Sequence changes in a helical minibinder against BamD

The target is the outer membrane protein assembly factor BamD from Bacteroidota, a component of the machinery that inserts β-barrel proteins into the outer membrane. The sequence used may represent one domain of it. The binder is a minibinder of 66 residues. Structures and outcomes alike are computed by a prediction model, and none has been confirmed by experiment.

Target sequence: MKKNVNRMLLLASLWLTACSSNDDKMVSTETANSPKSMKERILQMEDSIATLDPSKTPPAAYNLTQIELINRLEAYCQSFPKDAYSAECLFKLHMIYSGLNAQQKSVAYGDSLLRNFPNYANRTLLLESMASAYDMFITPRDTASVRRYYLLLLKDEKYPSTKKREVKERLKYLHLSWMDFANRKQAR

Starting design: NDRVFRSLLRGLREFADKGSFEDLIRFFFRFRFLLRFGRLDNPEDRRKIFHPILRFFFRFRRRDDR

Predicted complex (target, then binder):
């Protein structure tokens, strides 16, 4: 156990040293820090995670792989904040953090996506994801945020009128939790 | 939880090759619903259910990156 930890620390130390050296060289050569190269390293990490069997992979190893993907996605967004692929990275971060039950970080990345990419092709679906996160999956409820995203859905031209009617009904009873609102309808 | 897990996996398999971004969001919502209101207290069960959703999304993104 101790010997394996020491070997992991040595490998991590070599990685940190290489990253320092690469930072100096990467500033002088654009191909290593180009959007294309960084995107390719993101896709490689996604492939690595996709091949894992979660029932056969130790939890710590799975978690480290997810953290590395997160780091690569965040680095892309920080390096190329206006690039179109950064919108996809922000959406991936929204999903991944929600899967980790880090809901506050999940909605922070969703909100950053909406602010920085107002014409994001899947804006309506992201607005639904944000509204449900604040209304159902974050405690205590931030009622102002819940109302904000529901109102944005009502103004969204692609959002179906049947769903807008449901949102208007929900807005009348925001003082109730989502569960109490749902049970109110059944108890009629 | 085993019945809900099998139902989610069956749904993902049926839409893995033909699914839309809307299908992905539906599966993502179902996972979050189970996380909040279901019996996904065990981190291992969370990974087992969320992992196929991630795989589906990564495959979907590769089709769009052509």
């Amino acid at each position: 156990m101790k010997k394996n930890v020491n070997r992991m620390l040595l490998l991590a130390s070599l990685w940190l040293t290489a990253c320092s050296s690469n930072d100096d060289k990467m500033v002088s050569t654009e191909t290593a820090n180009s959007p294309k190269s960084m995107k390719e390293r993101i896709l490689q990490m996604e492939d690595s995670i996709a091949t894992l069997d979660p029932s056969k992979t130790p939890p710590a190893a799975y978690n480290l792989t997810q953290i590395e993907l997160i780091n690569r996605l965040e680095a892309y967004c920080q390096s190329f904040p206006k690039d179109a692929y950064s919108a996809e990275c922000l959406f991936k971060l929204h999903m991944i953090y929600s899967g980790l039950n880090a809901q506050q970080k999940s909605v922070a990345y969703g909100d950053s996506l909406l602010r920085n990419f107002p014409n994001y092709a899947n804006r309506t679906l992201l607005l639904e994801s944000m509204a449900s996160a604040y209304d159902m999956f974050i405690t205590p409820r931030d009622t102002a945020s819940v109302r904000r995203y529901y109102l944005l859905l009502l103004k969204d031209e692609k959002y179906p009128s049947t769903k807008k009617r449901e949102v208007k009904e929900r807005l009348k009873y925001l003082h109730l939790s989502w569960m109490d609102f749902a049970n109110r309808k059944q108890a009629r | 939880n085993d019945r809900v897990f099998r139902s989610l996996l069956r749904g993902l398999r049926e839409f893995a090759d033909k699914g839309s971004f809307e299908d992905l969001i539906r599966f993502f919502f179902r996972f979050r619903f189970l996380l909040r209101f279901g019996r996904l207290d065990n981190p291992e069960d969370r990974r087992k259910i969320f992992h196929p959703i991630l795989r589906f999304f990564f495959r979907f993104r590769r089709r769009d990156d052509r």

In the modelled complex, the starting design meets BamD through its second and third helices. On helix 2, binder F21 and I25 lie against target F91 and L125, while F29, F33 and R36 line a patch that includes target M136 and F137. Binder R32 hydrogen-bonds to target S129 and S132. On helix 3, F50 sits among target M95, I96 and G99, and H51 occupies a pocket formed by target I49, L52, P54 and Y62. Near the end of that helix, F57 contacts target F91, K92 and M95, F58 contacts E46, and R61 and R62 form salt bridges with target E88 and D47. Each mutant below is compared with the parent, which is the best design reached up to that point.

(1) R32N/F58Y, when placed in the parent, is predicted to shift binding to the target unfavorably. In the parent, R32 on helix 2 hydrogen-bonds to the side chains of target S129 and S132 and to the backbone of S129. N32 bonds instead to S98 and Q103, and keeps its contact with F137. On helix 3, Y58 stays against target E46 and adds L69. The shorter, uncharged asparagine may be a poorer partner here, although the two substitutions are not separated. The parent is unchanged.

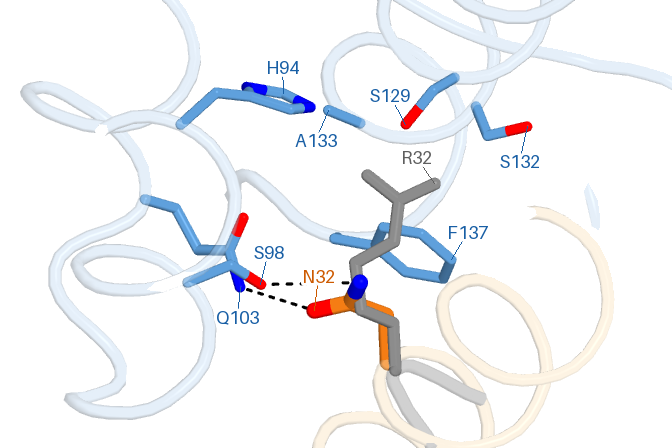
Close-up of R32N, with the old side chain in gray, the new one in orange and target residues in blue, including S98, Q103, S129, S132 and F137. Only one of the repeated predictions is pictured each time, with dashes for its possible hydrogen bonds; only those that persist from model to model count as bonds in the text.

(2) If F29M/E44I is tested, it should come out behind the parent. F29 on helix 2 rests against target S132, M136 and F137, whereas M29 turns to E128 and S129. E44, at the start of helix 3, only grazes target P59, and I44 has no lasting contact. Binder L24 also loses target M95, while R26 gains a salt bridge with E128. The loss of nonpolar contact at position 29 is a possible reason. The parent stays as it was.

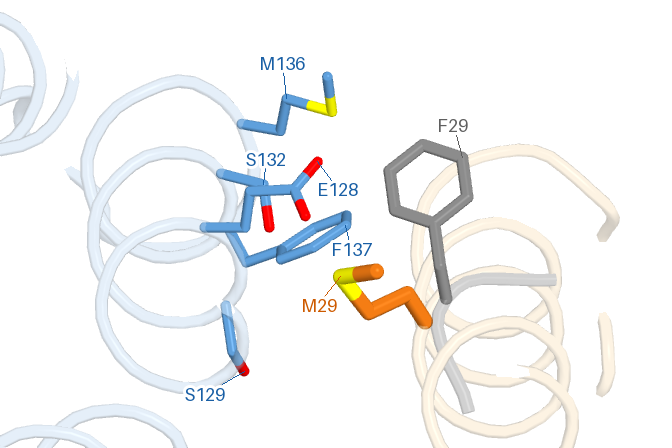
Close-up of F29M, with target residues E128, S129, S132, M136 and F137.

(3) Introduced into this binder, R32H/L35M is predicted to be a severe setback for binding. H32 gives up the bonds of R32 to target S129 and S132 for bonds to S98, including its backbone, and to Q103, and it still touches F137. M35, on the same helix, keeps the contact of L35 with target N101. Histidine is smaller than arginine and less reliably charged, which may matter, but the contacts do not account for the size of the loss. The parent is retained.

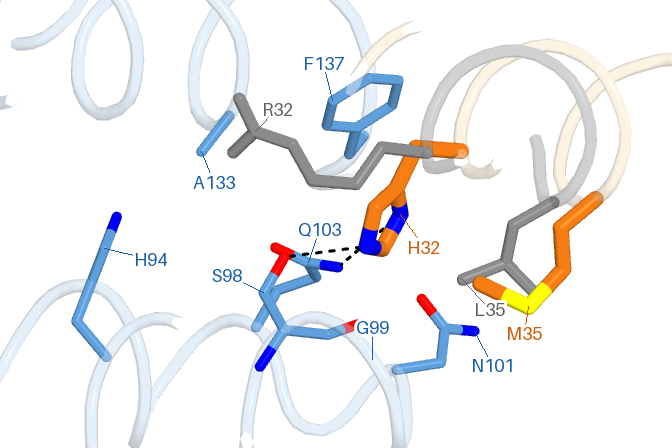
Close-up of R32H and L35M, with target residues that include S98, N101, Q103 and F137.

(4) It seems that the F50E/R62Q variant would bind the target far less strongly than the parent. F50 on helix 3 fills a largely nonpolar site of target M95, I96 and G99, and E50 makes only slight contact with Q66. At the end of the helix, Q62 replaces the salt bridge of R62 to target D47 with a hydrogen bond. The whole binder also moves, and F29 loses target S132 and M136. A charged side chain probably suits the site of F50 badly, though the share of each substitution is unknown. The parent is not replaced.

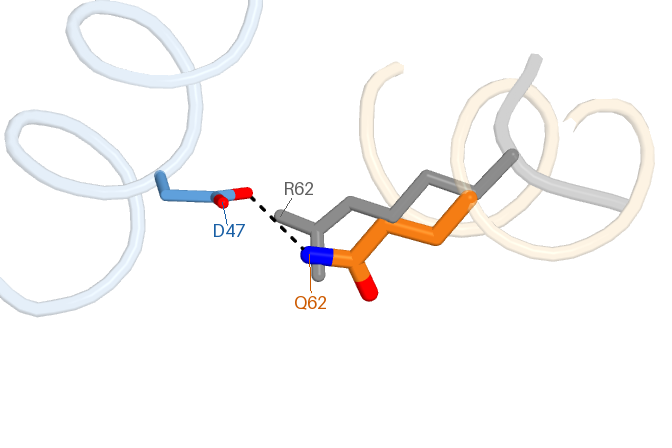
Close-up of R62Q, with target residue D47.

(5) F21L/R55K, when placed in the parent, is predicted to leave binding to the target about where it was. F21, at the start of helix 2, touches target F91, N122 and L125; L21 keeps the last two and loses F91. On helix 3, K55 stays against target A50, as R55 does. Both substitutions preserve the character of the side chain, nonpolar in one case and positive in the other, which may be why little changes. The mutant is not carried forward.

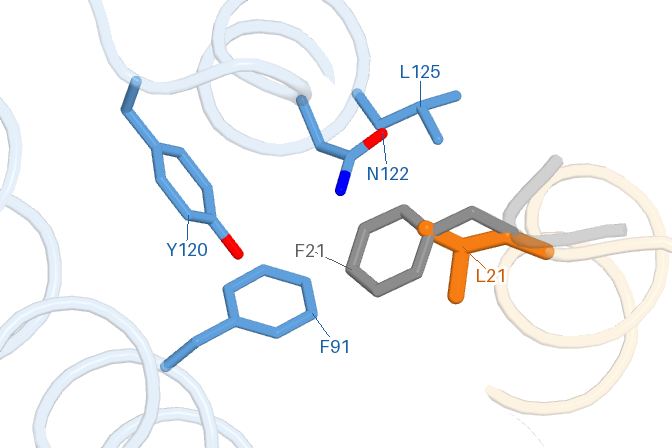
Close-up of F21L, with target residues F91, Y120, N122 and L125.

(6) If F21L/H51Y is tested, it should come out far behind the parent. H51 on helix 3 contacts target I49, L52, P54 and Y62, and hydrogen-bonds to Y62 and to the backbone of L52. The model finds no reliable placement for this mutant, so the new contacts of L21 and Y51 cannot be read. Because F21L is tolerated alongside R55K, suspicion falls on H51Y, whose larger side chain may not fit the pocket. The parent remains in place.

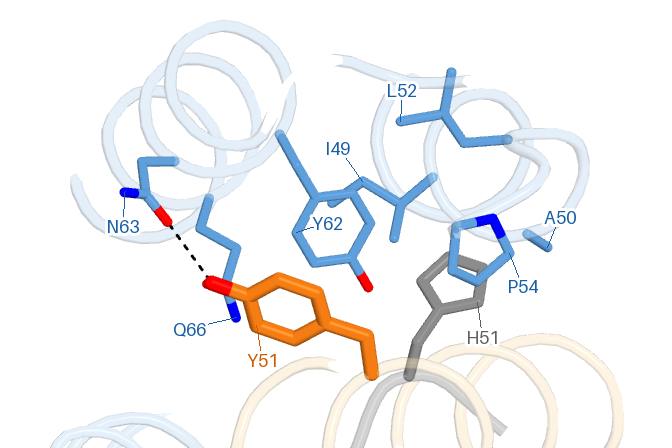
Close-up of H51Y, with target residues that include I49, L52, P54 and Y62.

(7) Introduced into this binder, F21A/R32Y is predicted to be a severe setback for binding. Both residues lie on helix 2, F21 against target F91, N122 and L125, and R32 bonded to S129 and S132. Here too the binder is not placed with confidence, and no new contacts can be described. Alanine offers far less nonpolar surface than phenylalanine, and tyrosine lacks the positive charge of arginine; either change could contribute. The parent is kept.

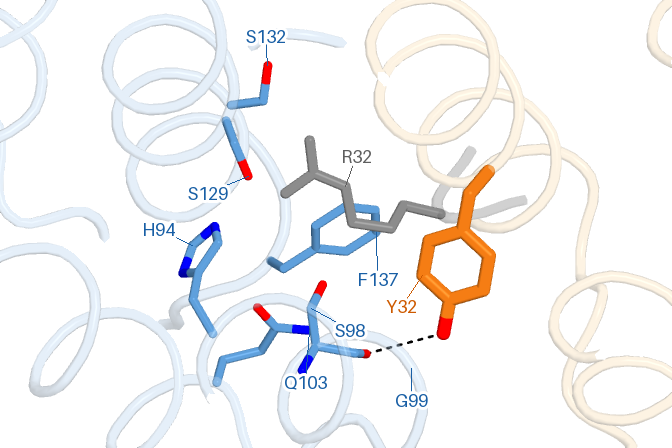
Close-up of R32Y, with target residues that include S98, Q103, S129, S132 and F137.

(8) It seems that the F21N/F58Y variant would bind the target far less strongly than the parent. F21 sits against target F91, N122 and L125, and F58 on helix 3 against E46. The predicted placement is again unreliable, which leaves the contacts of N21 and Y58 unknown. F58Y also occurs in the first mutant, where the placement holds and the loss is smaller, so the polar N21 is the likelier cause, without being proven so. The parent does not change.

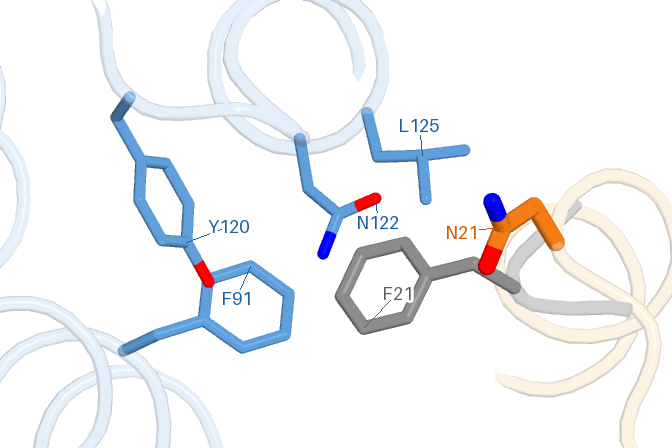
Close-up of F21N, with target residues F91, Y120, N122 and L125.

(9) I25M/F57Y, when placed in the parent, is predicted to shift binding to the target favorably. M25 on helix 2 keeps the contacts of I25 with target F91 and L125. Y57 on helix 3 keeps those of F57 with target F91, K92 and M95, and adds a hydrogen bond to E88. That added polar contact, made without loss of the aromatic ring, is a plausible source of the gain, but I25M is not tested apart from it. This mutant becomes the new parent, carrying M25 and Y57.

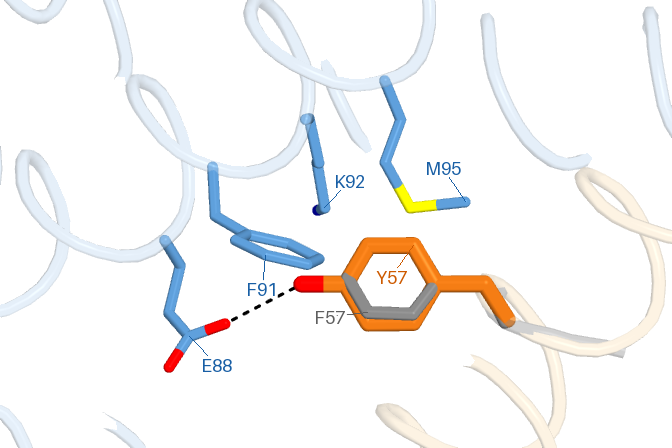
Close-up of F57Y, with target residues E88, F91, K92 and M95.

(10) If R46N/R62V is tested, it should come out behind the parent. In the new parent, R62 forms salt bridges with target E46 and D47, hydrogen-bonds to the backbone of L43 and lies against L43. V62 holds none of these. R46, near the start of helix 3, merely skims target G99 and N101, and N46 has no lasting contact. Valine cannot pair with the acidic residues, which probably explains much of the loss. The parent still carries M25 and Y57 only.

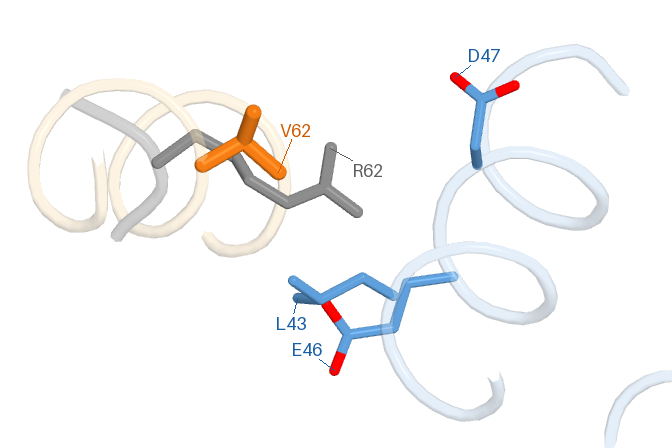
Close-up of R62V, with target residues L43, E46 and D47.

(11) Introduced into this binder, E22I/R61H is predicted to be a severe setback for binding. E22 on helix 2 rests against target L125, which I22 hardly reaches. On helix 3, H61 replaces the salt bridge of R61 to target E88 with a hydrogen bond, and also contacts K92. Elsewhere, L24 loses target M95 and F29 loses S132 and M136. These contacts do not show clearly why the loss is so large. The parent is unaltered.

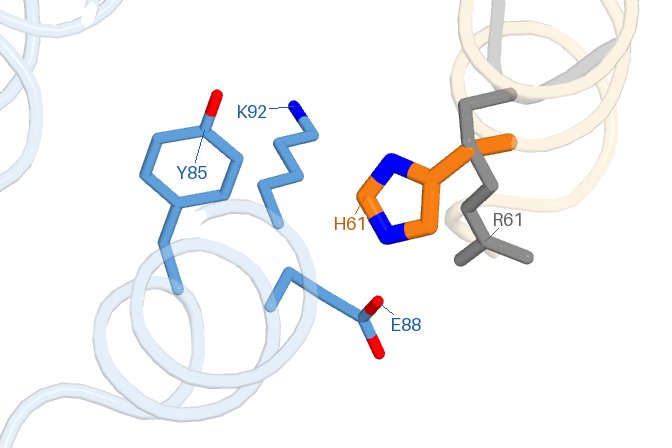
Close-up of R61H, with target residues Y85, E88 and K92.

(12) It seems that the R46E/R47M variant would bind the target far less strongly than the parent. Both residues lie near the start of helix 3. E46 loses the faint contact of R46 with target G99 and N101, while M47 stays against P59 and Y62, as R47 does. Farther away, F29 leaves target S132, M136 and F137 for E128 and S129. The substitutions remove two positive charges and add a negative one, but the local contacts do not explain the result. The parent is again retained.

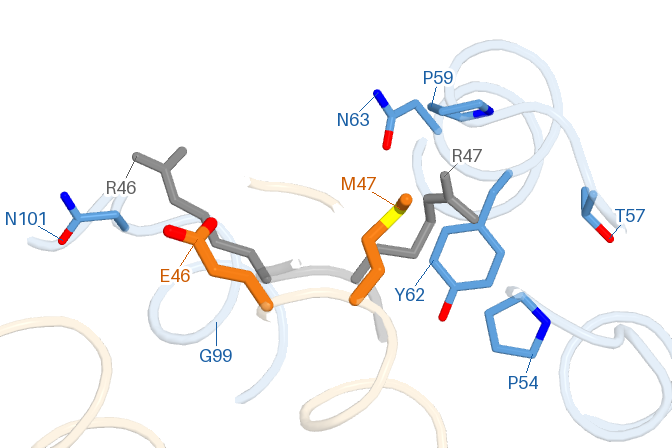
Close-up of R47M and R46E, with target residues that include P59, Y62, G99 and N101.

(13) M25Q/R32S, when placed in the parent, is predicted to shift binding to the target strongly in the unfavorable direction. M25 lies against target F91 and L125, whereas Q25 makes only marginal contacts, among them L125 and K163. S32 loses the hydrogen bonds of R32 to S129 and S132 and scarcely meets either residue. F21, E22 and L24 lose contacts as well. A polar side chain at 25 and a very short one at 32 may both weaken the interface. The parent is not displaced.

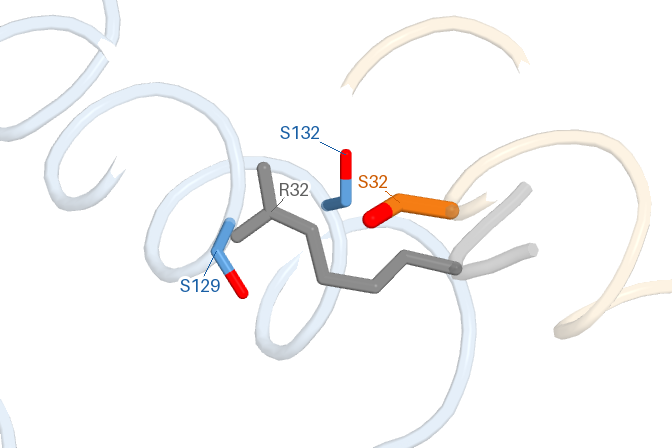
Close-up of R32S, with the old binder laid onto the new pose and target residues S129 and S132.

(14) If F29H/N42D is tested, it should come out about level with the parent. H29 on helix 2 keeps the contacts of F29 with target M136 and F137 and loses S132. Position 42, in the loop between helices 2 and 3, has no lasting contact with the target before or after the substitution. R32 loses its bond to target S132. Histidine is also aromatic, which may be why it is tolerated at 29. The mutant is not adopted.

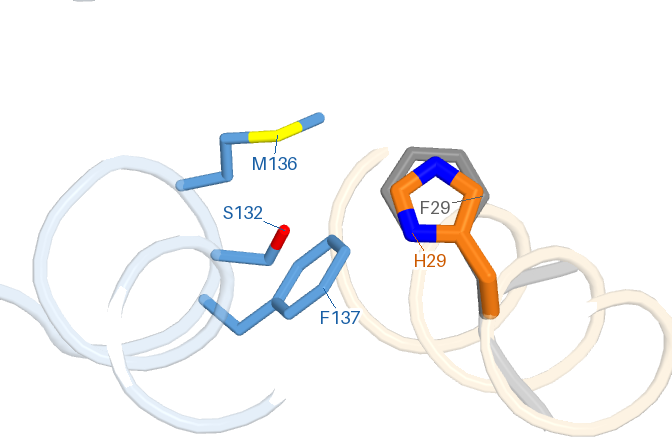
Close-up of F29H, with target residues S132, M136 and F137.

(15) Introduced into this binder, F58W/R61E is predicted to be an improvement for binding. Both residues lie on helix 3. F58 touches target E46 and L69; W58 keeps both, adds I49 and A50, and hydrogen-bonds to E46. E61 exchanges the salt bridge of R61 with target E88 for one with K92, though it comes close to the like charges of E46 and E88. The larger aromatic surface of tryptophan probably helps, while the effect of R61E alone is unknown. This mutant becomes the parent, with M25, Y57, W58 and E61.

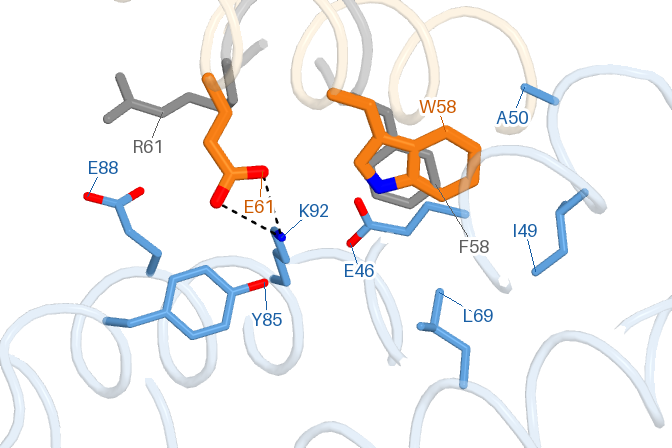
Close-up of F58W and R61E, with target residues that include E46, I49, A50, L69, E88 and K92.

(16) It seems that the F29L/R55K variant would bind the target about as strongly as the parent. L29 keeps the contact of F29 with target F137 but loses S132 and M136, and F33 also leaves M136. On helix 3, K55 retains both the contact with target A50 and the hydrogen bond to its backbone. The side chain at 29 stays nonpolar and that at 55 stays positive, which fits the small effect. The parent is unchanged.

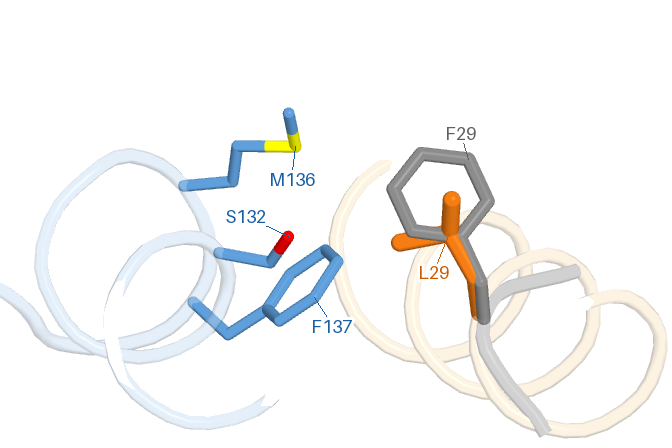
Close-up of F29L, with target residues S132, M136 and F137.

(17) Y57H/E61Y, when placed in the parent, is predicted to shift binding to the target unfavorably. H57 stays against target F91, K92 and M95 but loses the hydrogen bond of Y57 to E88. Y61 gains a bond to E88 and lies against E88 and K92, giving up the salt bridge of E61 with K92. W58 loses its bond to target E46. The lost polar contacts may outweigh the new one, but the substitutions are not separated. The parent is kept.

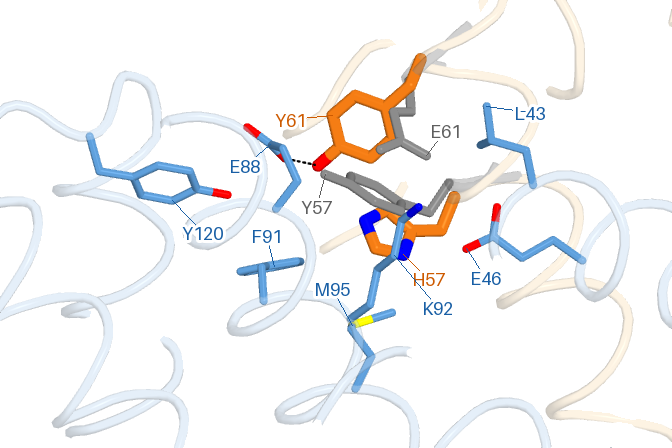
Close-up of E61Y and Y57H, with target residues that include E46, E88, F91, K92 and M95.

(18) If F37W/L54Q is tested, it should come out far behind the parent. F37, at the end of helix 2, rests against target M179, and W37 has no lasting contact. L54 on helix 3 lies against target I96, which Q54 gives up for a hydrogen bond to Q66. Both positions lose a nonpolar contact, the probable reason for the loss, though neither is tested alone. The parent does not change.

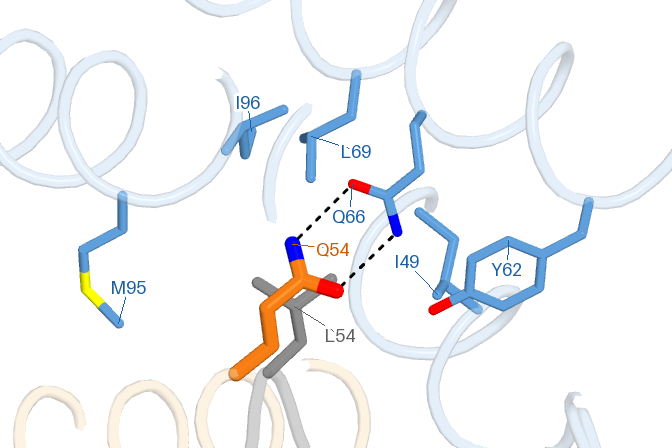
Close-up of L54Q, with target residues that include I49, Q66, L69, M95 and I96.

The best design overall is therefore the F58W/R61E mutant, which carries I25M, F57Y, F58W and R61E. It is predicted to bind far better than the starting design, and its modelled interface is confident.

Final design: NDRVFRSLLRGLREFADKGSFEDLMRFFFRFRFLLRFGRLDNPEDRRKIFHPILRFYWRFERRDDR

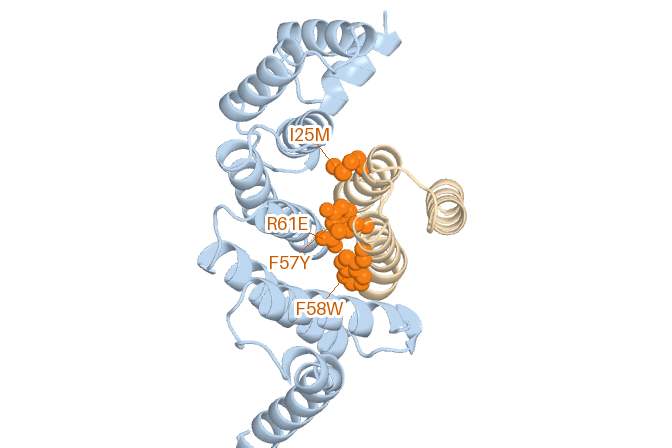
The whole final complex, with the target in pale blue, the binder in pale orange and the side chains that differ from the start shown as orange spheres.

Taken together, the predictions favor a binder that presents two helices, nonpolar along most of the interface and polar or charged at chosen points. Near target F91 and L125, position 21 accepts leucine in place of phenylalanine, while the mutants with alanine or asparagine there fall far behind. Position 25 carries methionine in the best design, and the mutant with glutamine fares badly. Facing M136 and F137, position 29 tolerates leucine or histidine, whereas the mutant with methionine, which turns away from both residues, is worse. Leucine at 54 and phenylalanine at 37 and 50 are best left in place on present evidence, although each was changed only once and in company.

On helix 3, the predictions favor aromatic side chains that can also hydrogen-bond: tyrosine at 57, beside target E88, and tryptophan at 58, beside E46. Arginine is favored at 62, where it meets the acidic E46 and D47, and at 32, where all four replacements (asparagine, histidine, tyrosine and serine) belong to mutants that lose. Histidine appears to suit the pocket at 51. Position 55 accepts lysine or arginine. Position 61 is less clear: glutamate, paired with K92, is present in the best design, but its own effect is not isolated. What the predictions advise against is a polar or charged side chain in the nonpolar patches, and the loss of arginine where it meets acidic residues or the serines of the target.